# Side-chain substitutions in a nanobody designed against a HicB-like antitoxin

The target was a HicB-like antitoxin domain-containing protein from Cytophagales.

Target sequence: MHEMKSRNYKVHITKQEDGGYMANIPSLQHCFSFGETIEEAIEHVKEALEGVLMVMEEKGLPIPDDNDVIEASITISESSSKNRLSNLVSA

Starting nanobody, numbered sequentially along the chain: QVQLQESGGGLVQAGGSLRLSCAVSGSISNFLFMDWYRQAPGKQRELVASLTGDGSTHYADSVKGRFTITRDNAKNTVYLQMNSLKPEDTAVYYCHAVRLSESGLTDLEHYWGQGTQVTVSS

Structure prediction before any mutation:
Amino acid sequence: MHEMKSRNYKVHITKQEDGGYMANIPSLQHCFSFGETIEEAIEHVKEALEGVLMVMEEKGLPIPDDNDVIEASITISESSSKNRLSNLVSA
Amino acid sequence: QVQLQESGGGLVQAGGSLRLSCAVSGSISNFLFMDWYRQAPGKQRELVASLTGDGSTHYADSVKGRFTITRDNAKNTVYLQMNSLKPEDTAVYYCHAVRLSESGLTDLEHYWGQGTQVTVSS
């Protein structure tokens, strides 16, 4: 019985200094590719990912689940903390 | 282009230990999979241990708890520590490695060593 499954993987895109884009799959170390556009980088990394998953199936390895990859952000204030401490001594 | 060379095989009594080495003729830091397979006479080649690029390991049920796969990126070498060896472990052991092709990074390249014989006597 053949059953089609959809798997979802996060893709991280990094703009390169010389004009292209790198795409990587955080769930799979060393699974990355490049493109001249974001769309091309995604297409290329998808091809690489499909190949990697096929090899994992052939080996009987557990297929990684993207659920363990957590994305978050941190906001940093660019303030003069030293200047604020100096100003406090006047009180 | 990348060459794999196994060493460390030999004859050992049941209950003994061996450590296999797989020397790689290039950097191993970006390989997706580094594996050990084995093939006993008249049997199909089977996966023994796999080490993925993130450091995760997987073992065949028949060797779990007895075998350990590791790597040393500085030496470009993969190891298989085999403890509590049994006559059933007798086989030719092959190193295998997979990476993305440096051209285009969309195709996989597979590399095999020539194999090293392990014989476990009872």

However plausible, the structures and binding effects described here were predicted by computation and never measured.

## 1. Positions 29 and 54

The first mutant changed the binder's serine 29 to asparagine in CDR1 and aspartate 54 to leucine in CDR2. Ser29 had made a backbone hydrogen bond with target His30, and Asp54 had rested against target Gln29. Predicted binding was weaker. No reliable binding mode emerged, so contacts could not explain the loss.

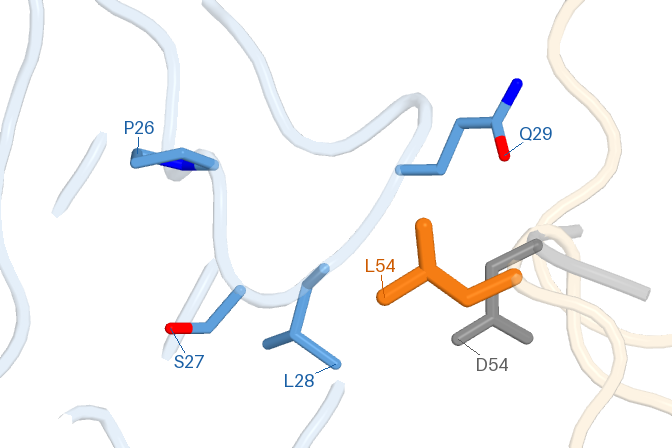
Aspartate 54 to leucine near target Leu28 and Gln29, with the old side chain gray, the new one orange and target residues blue. Here and below, any dashes link polar atoms that lie close in one sampled model; only those that persist from model to model count as bonds in the text.

## 2. Positions 33 and 100

Phenylalanine 33 to methionine in CDR1 was paired with leucine 100 to serine in CDR3. Phe33 had covered target Val52, Val55, Met56, Lys59 and Leu61, while Leu100 had met target Cys31 and Ala48. The pair was predicted to be strongly deleterious. The complex could not be modelled confidently, perhaps because two hydrophobic contacts were disturbed at once.

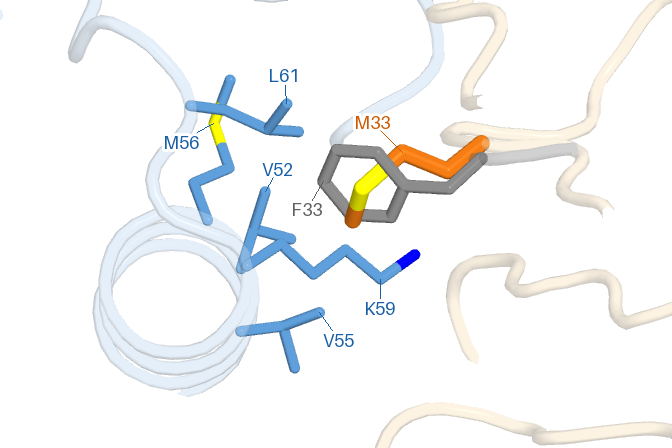
Phenylalanine 33 to methionine among target Val52, Val55, Met56, Lys59 and Leu61.

## 3. Positions 35 and 106

This mutant changed aspartate 35 to glutamate in CDR1 and threonine 106 to isoleucine in CDR3. Asp35 had formed a salt bridge with target Lys59, and Thr106 had lain against target His44 and Glu47. In silico, it greatly underperformed the starting design. Its placement was uncertain. Glutamate kept the charge, but its extra methylene may have misaligned the salt bridge.

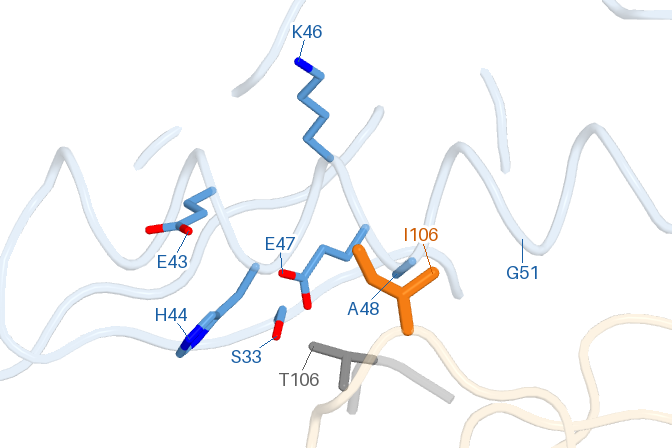
Threonine 106 to isoleucine near target His44 and Glu47, with the mutant overlaid on the earlier design's pose.

## 4. Positions 29 and 33

Serine 29 to glutamine and phenylalanine 33 to tyrosine altered the residues facing target His30 and the hydrophobic patch around target Val55, respectively. Predicted binding was much weaker. No dependable pose was found; one possible cause was the cost of burying tyrosine's hydroxyl among nonpolar side chains.

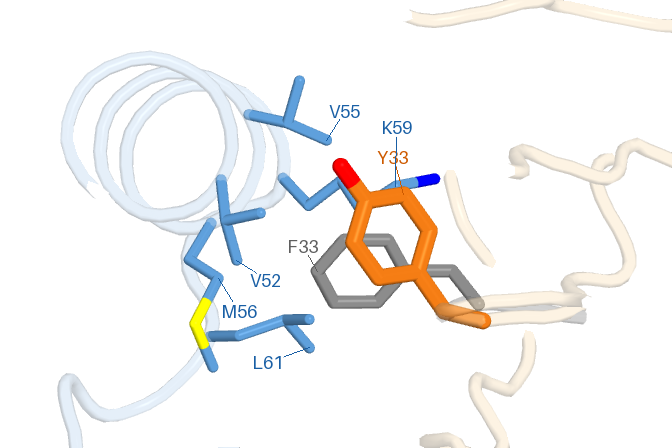
Phenylalanine 33 to tyrosine near target Val55, Met56 and Leu61, with the mutant overlaid on the earlier design's pose.

## 5. Positions 29 and 33

The same two residues, beside target His30 and the hydrophobic patch, were next changed as serine 29 to alanine and phenylalanine 33 to tryptophan. This combination was predicted to be deleterious. Its contacts remained unresolved, although the indole may have been too bulky for the space phenylalanine occupied.

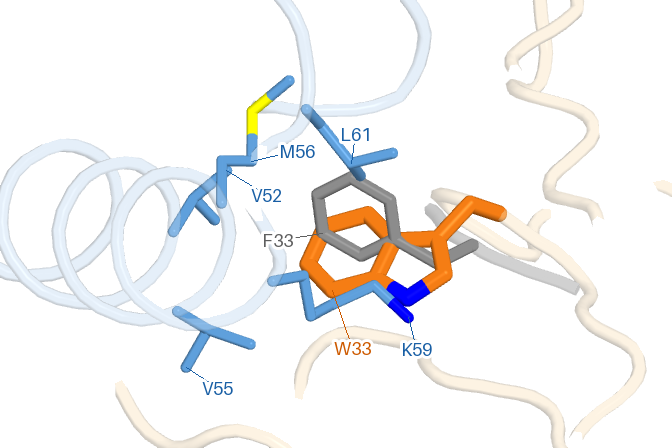
Phenylalanine 33 to tryptophan beside target Val52, Val55, Met56, Lys59 and Leu61.

## 6. Positions 33 and 100

Phenylalanine 33 to leucine, at the hydrophobic patch, accompanied leucine 100 to valine, opposite target Cys31 and Ala48. The mutant underperformed by a wide margin in silico. It could not be placed reliably on the target. Both replacements were nonpolar but smaller, suggesting that reach and shape mattered as well as hydrophobicity.

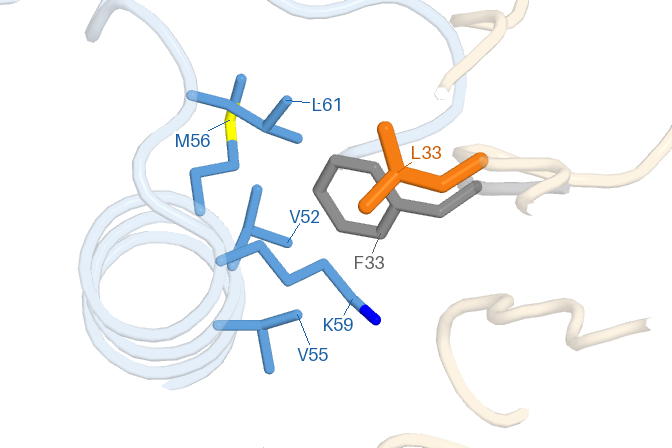
Phenylalanine 33 to leucine beside target Val52, Val55, Met56, Lys59 and Leu61.

## 7. Positions 29 and 100

This mutant combined serine 29 to threonine with leucine 100 to tyrosine. Ser29 had bonded to target His30, and Leu100 had touched target Cys31 and Ala48. Predicted binding was weaker than for the starting nanobody, still the best design so far. Without a trustworthy pose, crowding by the ring or by threonine's branch was only a conjecture.

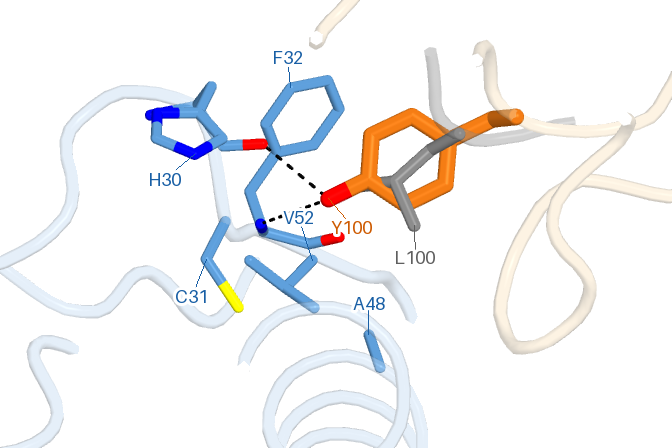
Leucine 100 to tyrosine near target Cys31, Phe32 and Ala48.

## 8. Positions 104 and 105

Two CDR3 neighbours were changed, glycine 104 to serine and leucine 105 to tyrosine. Both had formed backbone hydrogen bonds with Ser33 on a target strand, and Leu105 had also lain against target Phe32 and Ser33. The pair was predicted to be beneficial and was carried forward.

Tyr105 kept leucine's contacts and reached target Phe34. Ser104 lost the hydrogen bond and only grazed target Ser33, while binder Thr106 lost its packing against target Glu47. The ring's broader coverage of the strand plausibly outweighed these losses, although neither substitution was tested alone.

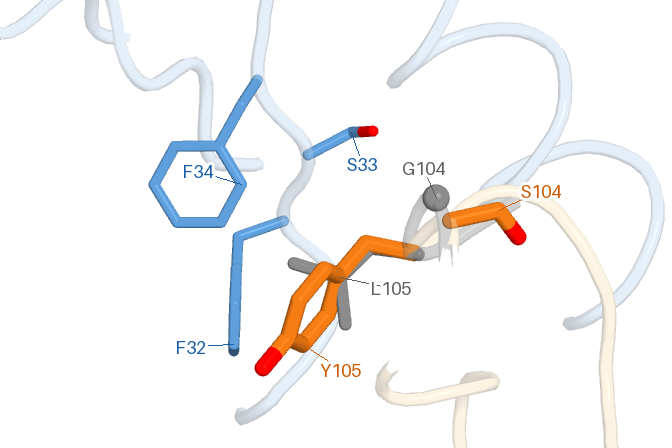
Leucine 105 to tyrosine and glycine 104 to serine along target Phe32, Ser33 and Phe34.

## 9. Positions 52 and 106

Threonine 52 to leucine in CDR2 was combined with threonine 106 to asparagine. Thr52 had brushed target Leu61, and Thr106 had rested on target His44. In silico, the mutant underperformed the best design so far. Leu52 lightly touched target Met56 and Leu61, while Asn106 retained the target His44 contact and hydrogen-bonded to target Glu47. These contacts did not explain the decline.

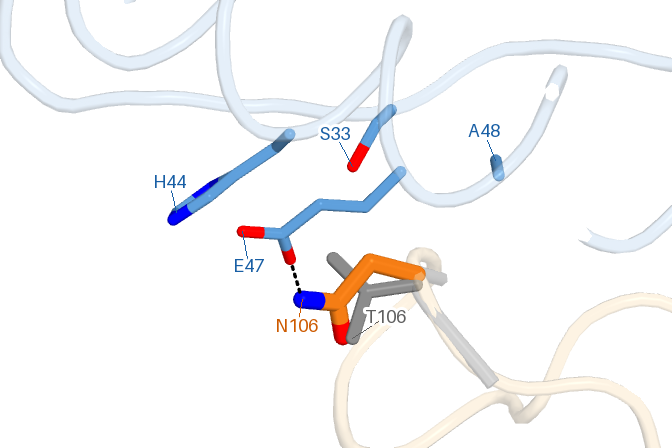
Threonine 106 to asparagine near target His44 and Glu47.

## 10. Positions 52 and 58

Threonine 52 to leucine was next paired with histidine 58 to tyrosine, also in CDR2. Both original residues had touched target Leu61, Thr52 only marginally. Predicted binding was stronger, and both substitutions were retained.

Tyr58 lay against target Leu61 and Pro62, whereas Leu52 again only skimmed target Met56 and Leu61. Aromatic rings stack well on proline, making Tyr58 the likelier contributor, though its effect was not isolated.

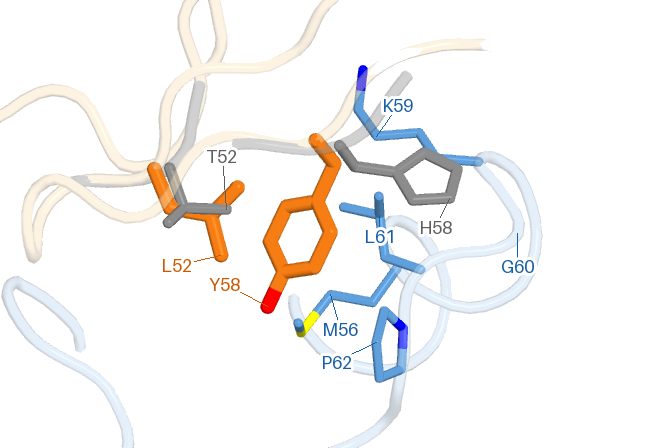
Histidine 58 to tyrosine and threonine 52 to leucine near target Met56, Leu61 and Pro62.

## 11. Positions 30 and 107

This mutant changed asparagine 30 to leucine in CDR1 and aspartate 107 to glutamine in CDR3. Asn30 had scarcely reached target His30, and Asp107 had lacked a consistent partner. It outperformed its parent in silico and became the best design so far.

Leu30 packed against target His30, and Gln107 grazed target Glu47. The gain may have come from covering the histidine ring, from removing a negative charge near the glutamate, or from both.

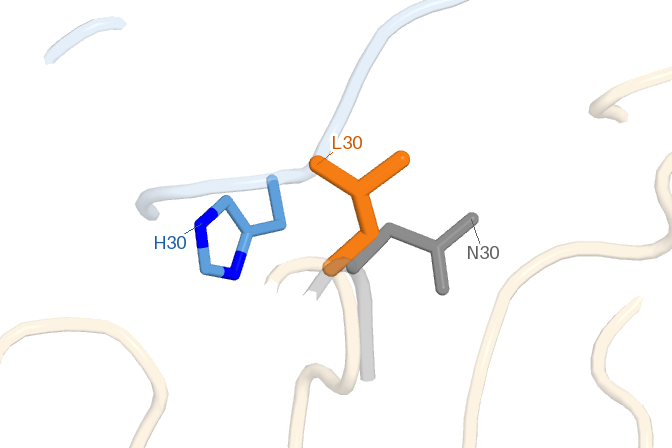
Asparagine 30 to leucine beside target His30.

## 12. Positions 32 and 35

Leucine 32 to threonine and aspartate 35 to serine both lay in CDR1. Leu32 had contacted target His30, Cys31 and Val52, and Asp35 had paired with target Lys59. The substitutions were predicted to be severely deleterious. No convincing pose remained, possibly because hydrophobic bulk and a complementary charge were removed together.

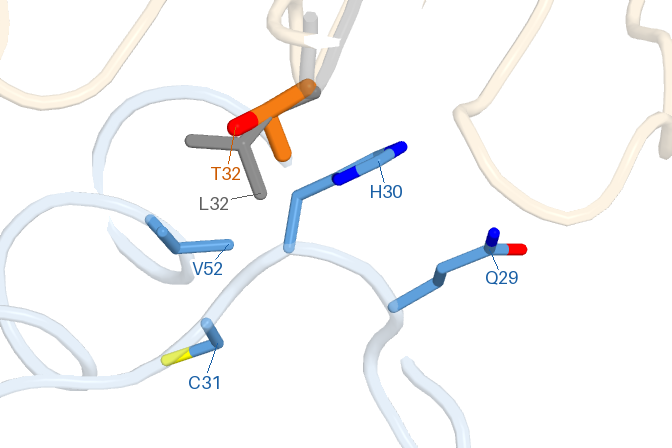
Leucine 32 to threonine near target His30, Cys31 and Val52.

## 13. Positions 53 and 100

Glycine 53 to arginine in CDR2 accompanied leucine 100 to histidine. Gly53 had lightly touched target Gln29 and His30, and Leu100 had sat against target Cys31 and Ala48. Predicted binding was far weaker.

Arg53 packed against and hydrogen-bonded to target His30, while His100 lay on target Phe32 instead. Binder Ser29 lost its hydrogen bond, and binder Leu32 lost target Cys31 and Val52, suggesting that the new side chains had displaced CDR1.

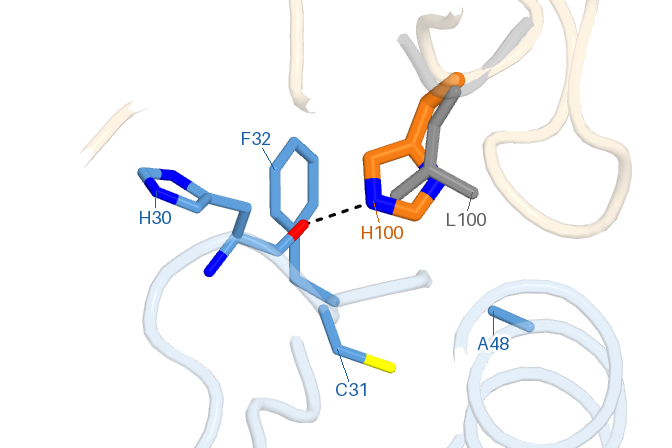
Leucine 100 to histidine near target Cys31, Phe32 and Ala48.

## 14. Positions 53 and 100

Glycine 53 to leucine, at the edge of target Gln29 and His30, was paired with leucine 100 to alanine, opposite target Cys31 and Ala48. The mutant markedly underperformed in silico.

Leu53 met target His30, Ala100 had no stable contact, and the same CDR1 contacts disappeared. Either added bulk at position 53 or the loss of Leu100 could have accounted for both mutants.

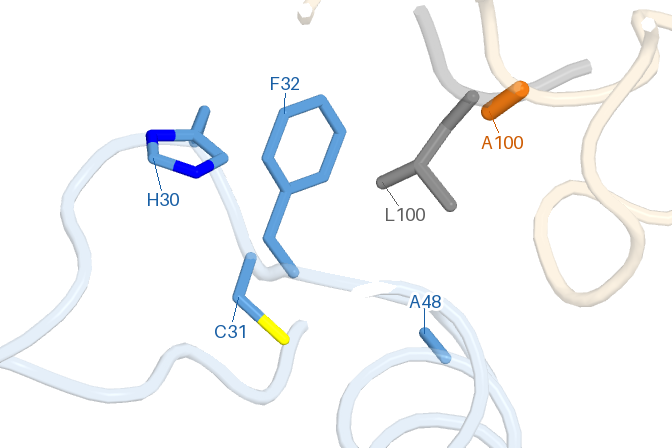
Leucine 100 to alanine near target Cys31, Phe32 and Ala48.

## 15. Positions 33 and 106

Phenylalanine 33 to isoleucine was combined with threonine 106 to isoleucine. Phe33 had spanned the hydrophobic patch, and Thr106 had touched target His44 and Glu47. The predicted effect was deleterious.

Ile106 kept both partners, but Ile33 retained only target Lys59 and Leu61. Binder Ser50, His96 and His110 gained contacts with target Leu61, Lys59 and Val55, respectively, apparently without making up for the missing ring.

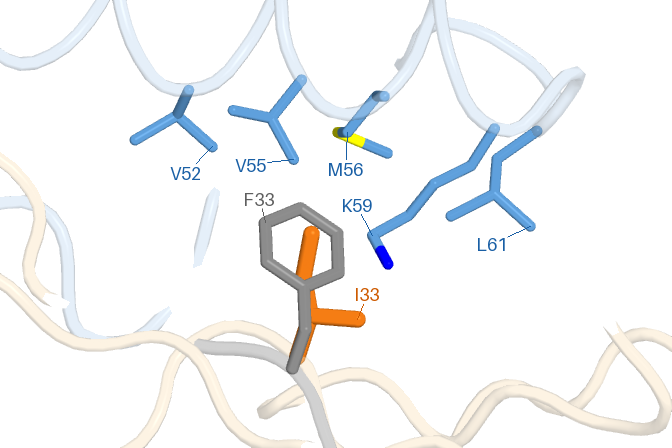
Phenylalanine 33 to isoleucine beside target Val52, Val55, Met56, Lys59 and Leu61.

## 16. Positions 33 and 106

This mutant changed phenylalanine 33 to methionine, on the hydrophobic patch, and threonine 106 to tyrosine, against target His44 and Glu47. Predicted binding was much weaker.

Tyr106 preserved both contacts, and binder Ser50 gained target Leu61. Met33 reached target Val55, Met56 and Lys59 but lost Val52 and Leu61, suggesting that a flexible chain covered the patch less well than a phenyl ring.

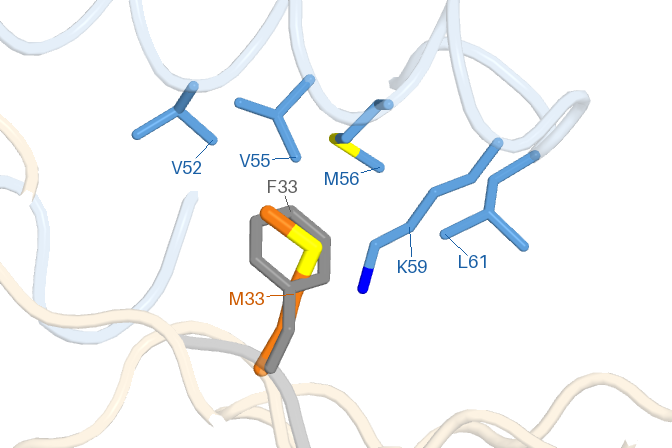
Phenylalanine 33 to methionine beside target Val52, Val55, Met56, Lys59 and Leu61.

## The resulting design and the target's preferences

Mutant 11 was the best overall, with a confidently modelled interface and far stronger predicted binding than the starting nanobody. Its new residues were Leu30, Leu52, Tyr58, Ser104, Tyr105 and Gln107.

Final sequence: QVQLQESGGGLVQAGGSLRLSCAVSGSISLFLFMDWYRQAPGKQRELVASLLGDGSTYYADSVKGRFTITRDNAKNTVYLQMNSLKPEDTAVYYCHAVRLSESSYTQLEHYWGQGTQVTVSS

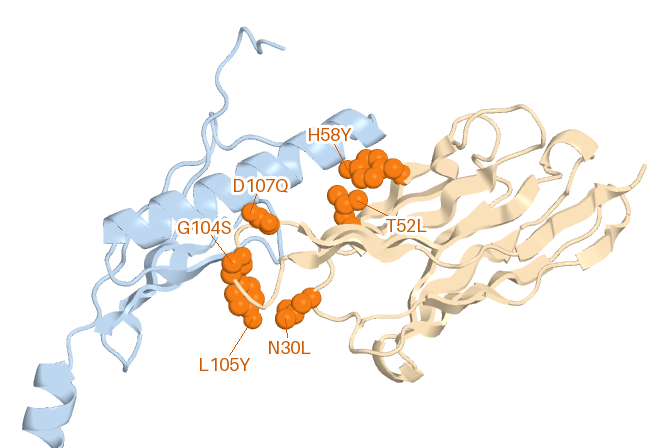
The final complex, with the target pale blue, the binder pale orange and side chains differing from the start as orange spheres.

The predictions favored a closely fitted hydrophobic core: binder Phe33 on the patch around target Val55, Leu32 and Leu100 around target Cys31, and Leu108 against target Gly51, Val52 and Val55. Beside this core, target Lys59 was held by the binder's short, acidic Asp35, a hydrogen bond from Tyr37 and packing from Leu47. At the edges, the favored designs offered more aromatic or nonpolar surface, with Tyr105 along the target strand, Tyr58 over target Pro62 and Leu30 on target His30.

The predictions disfavored every mutant that replaced binder Ser29, Leu32, Phe33, Asp35, Gly53, Asp54, Leu100 or Thr106. Because substitutions always came in pairs, the case for leaving a residue alone was strongest at Phe33 and Leu100, where chemically diverse replacements all accompanied weaker predicted binding.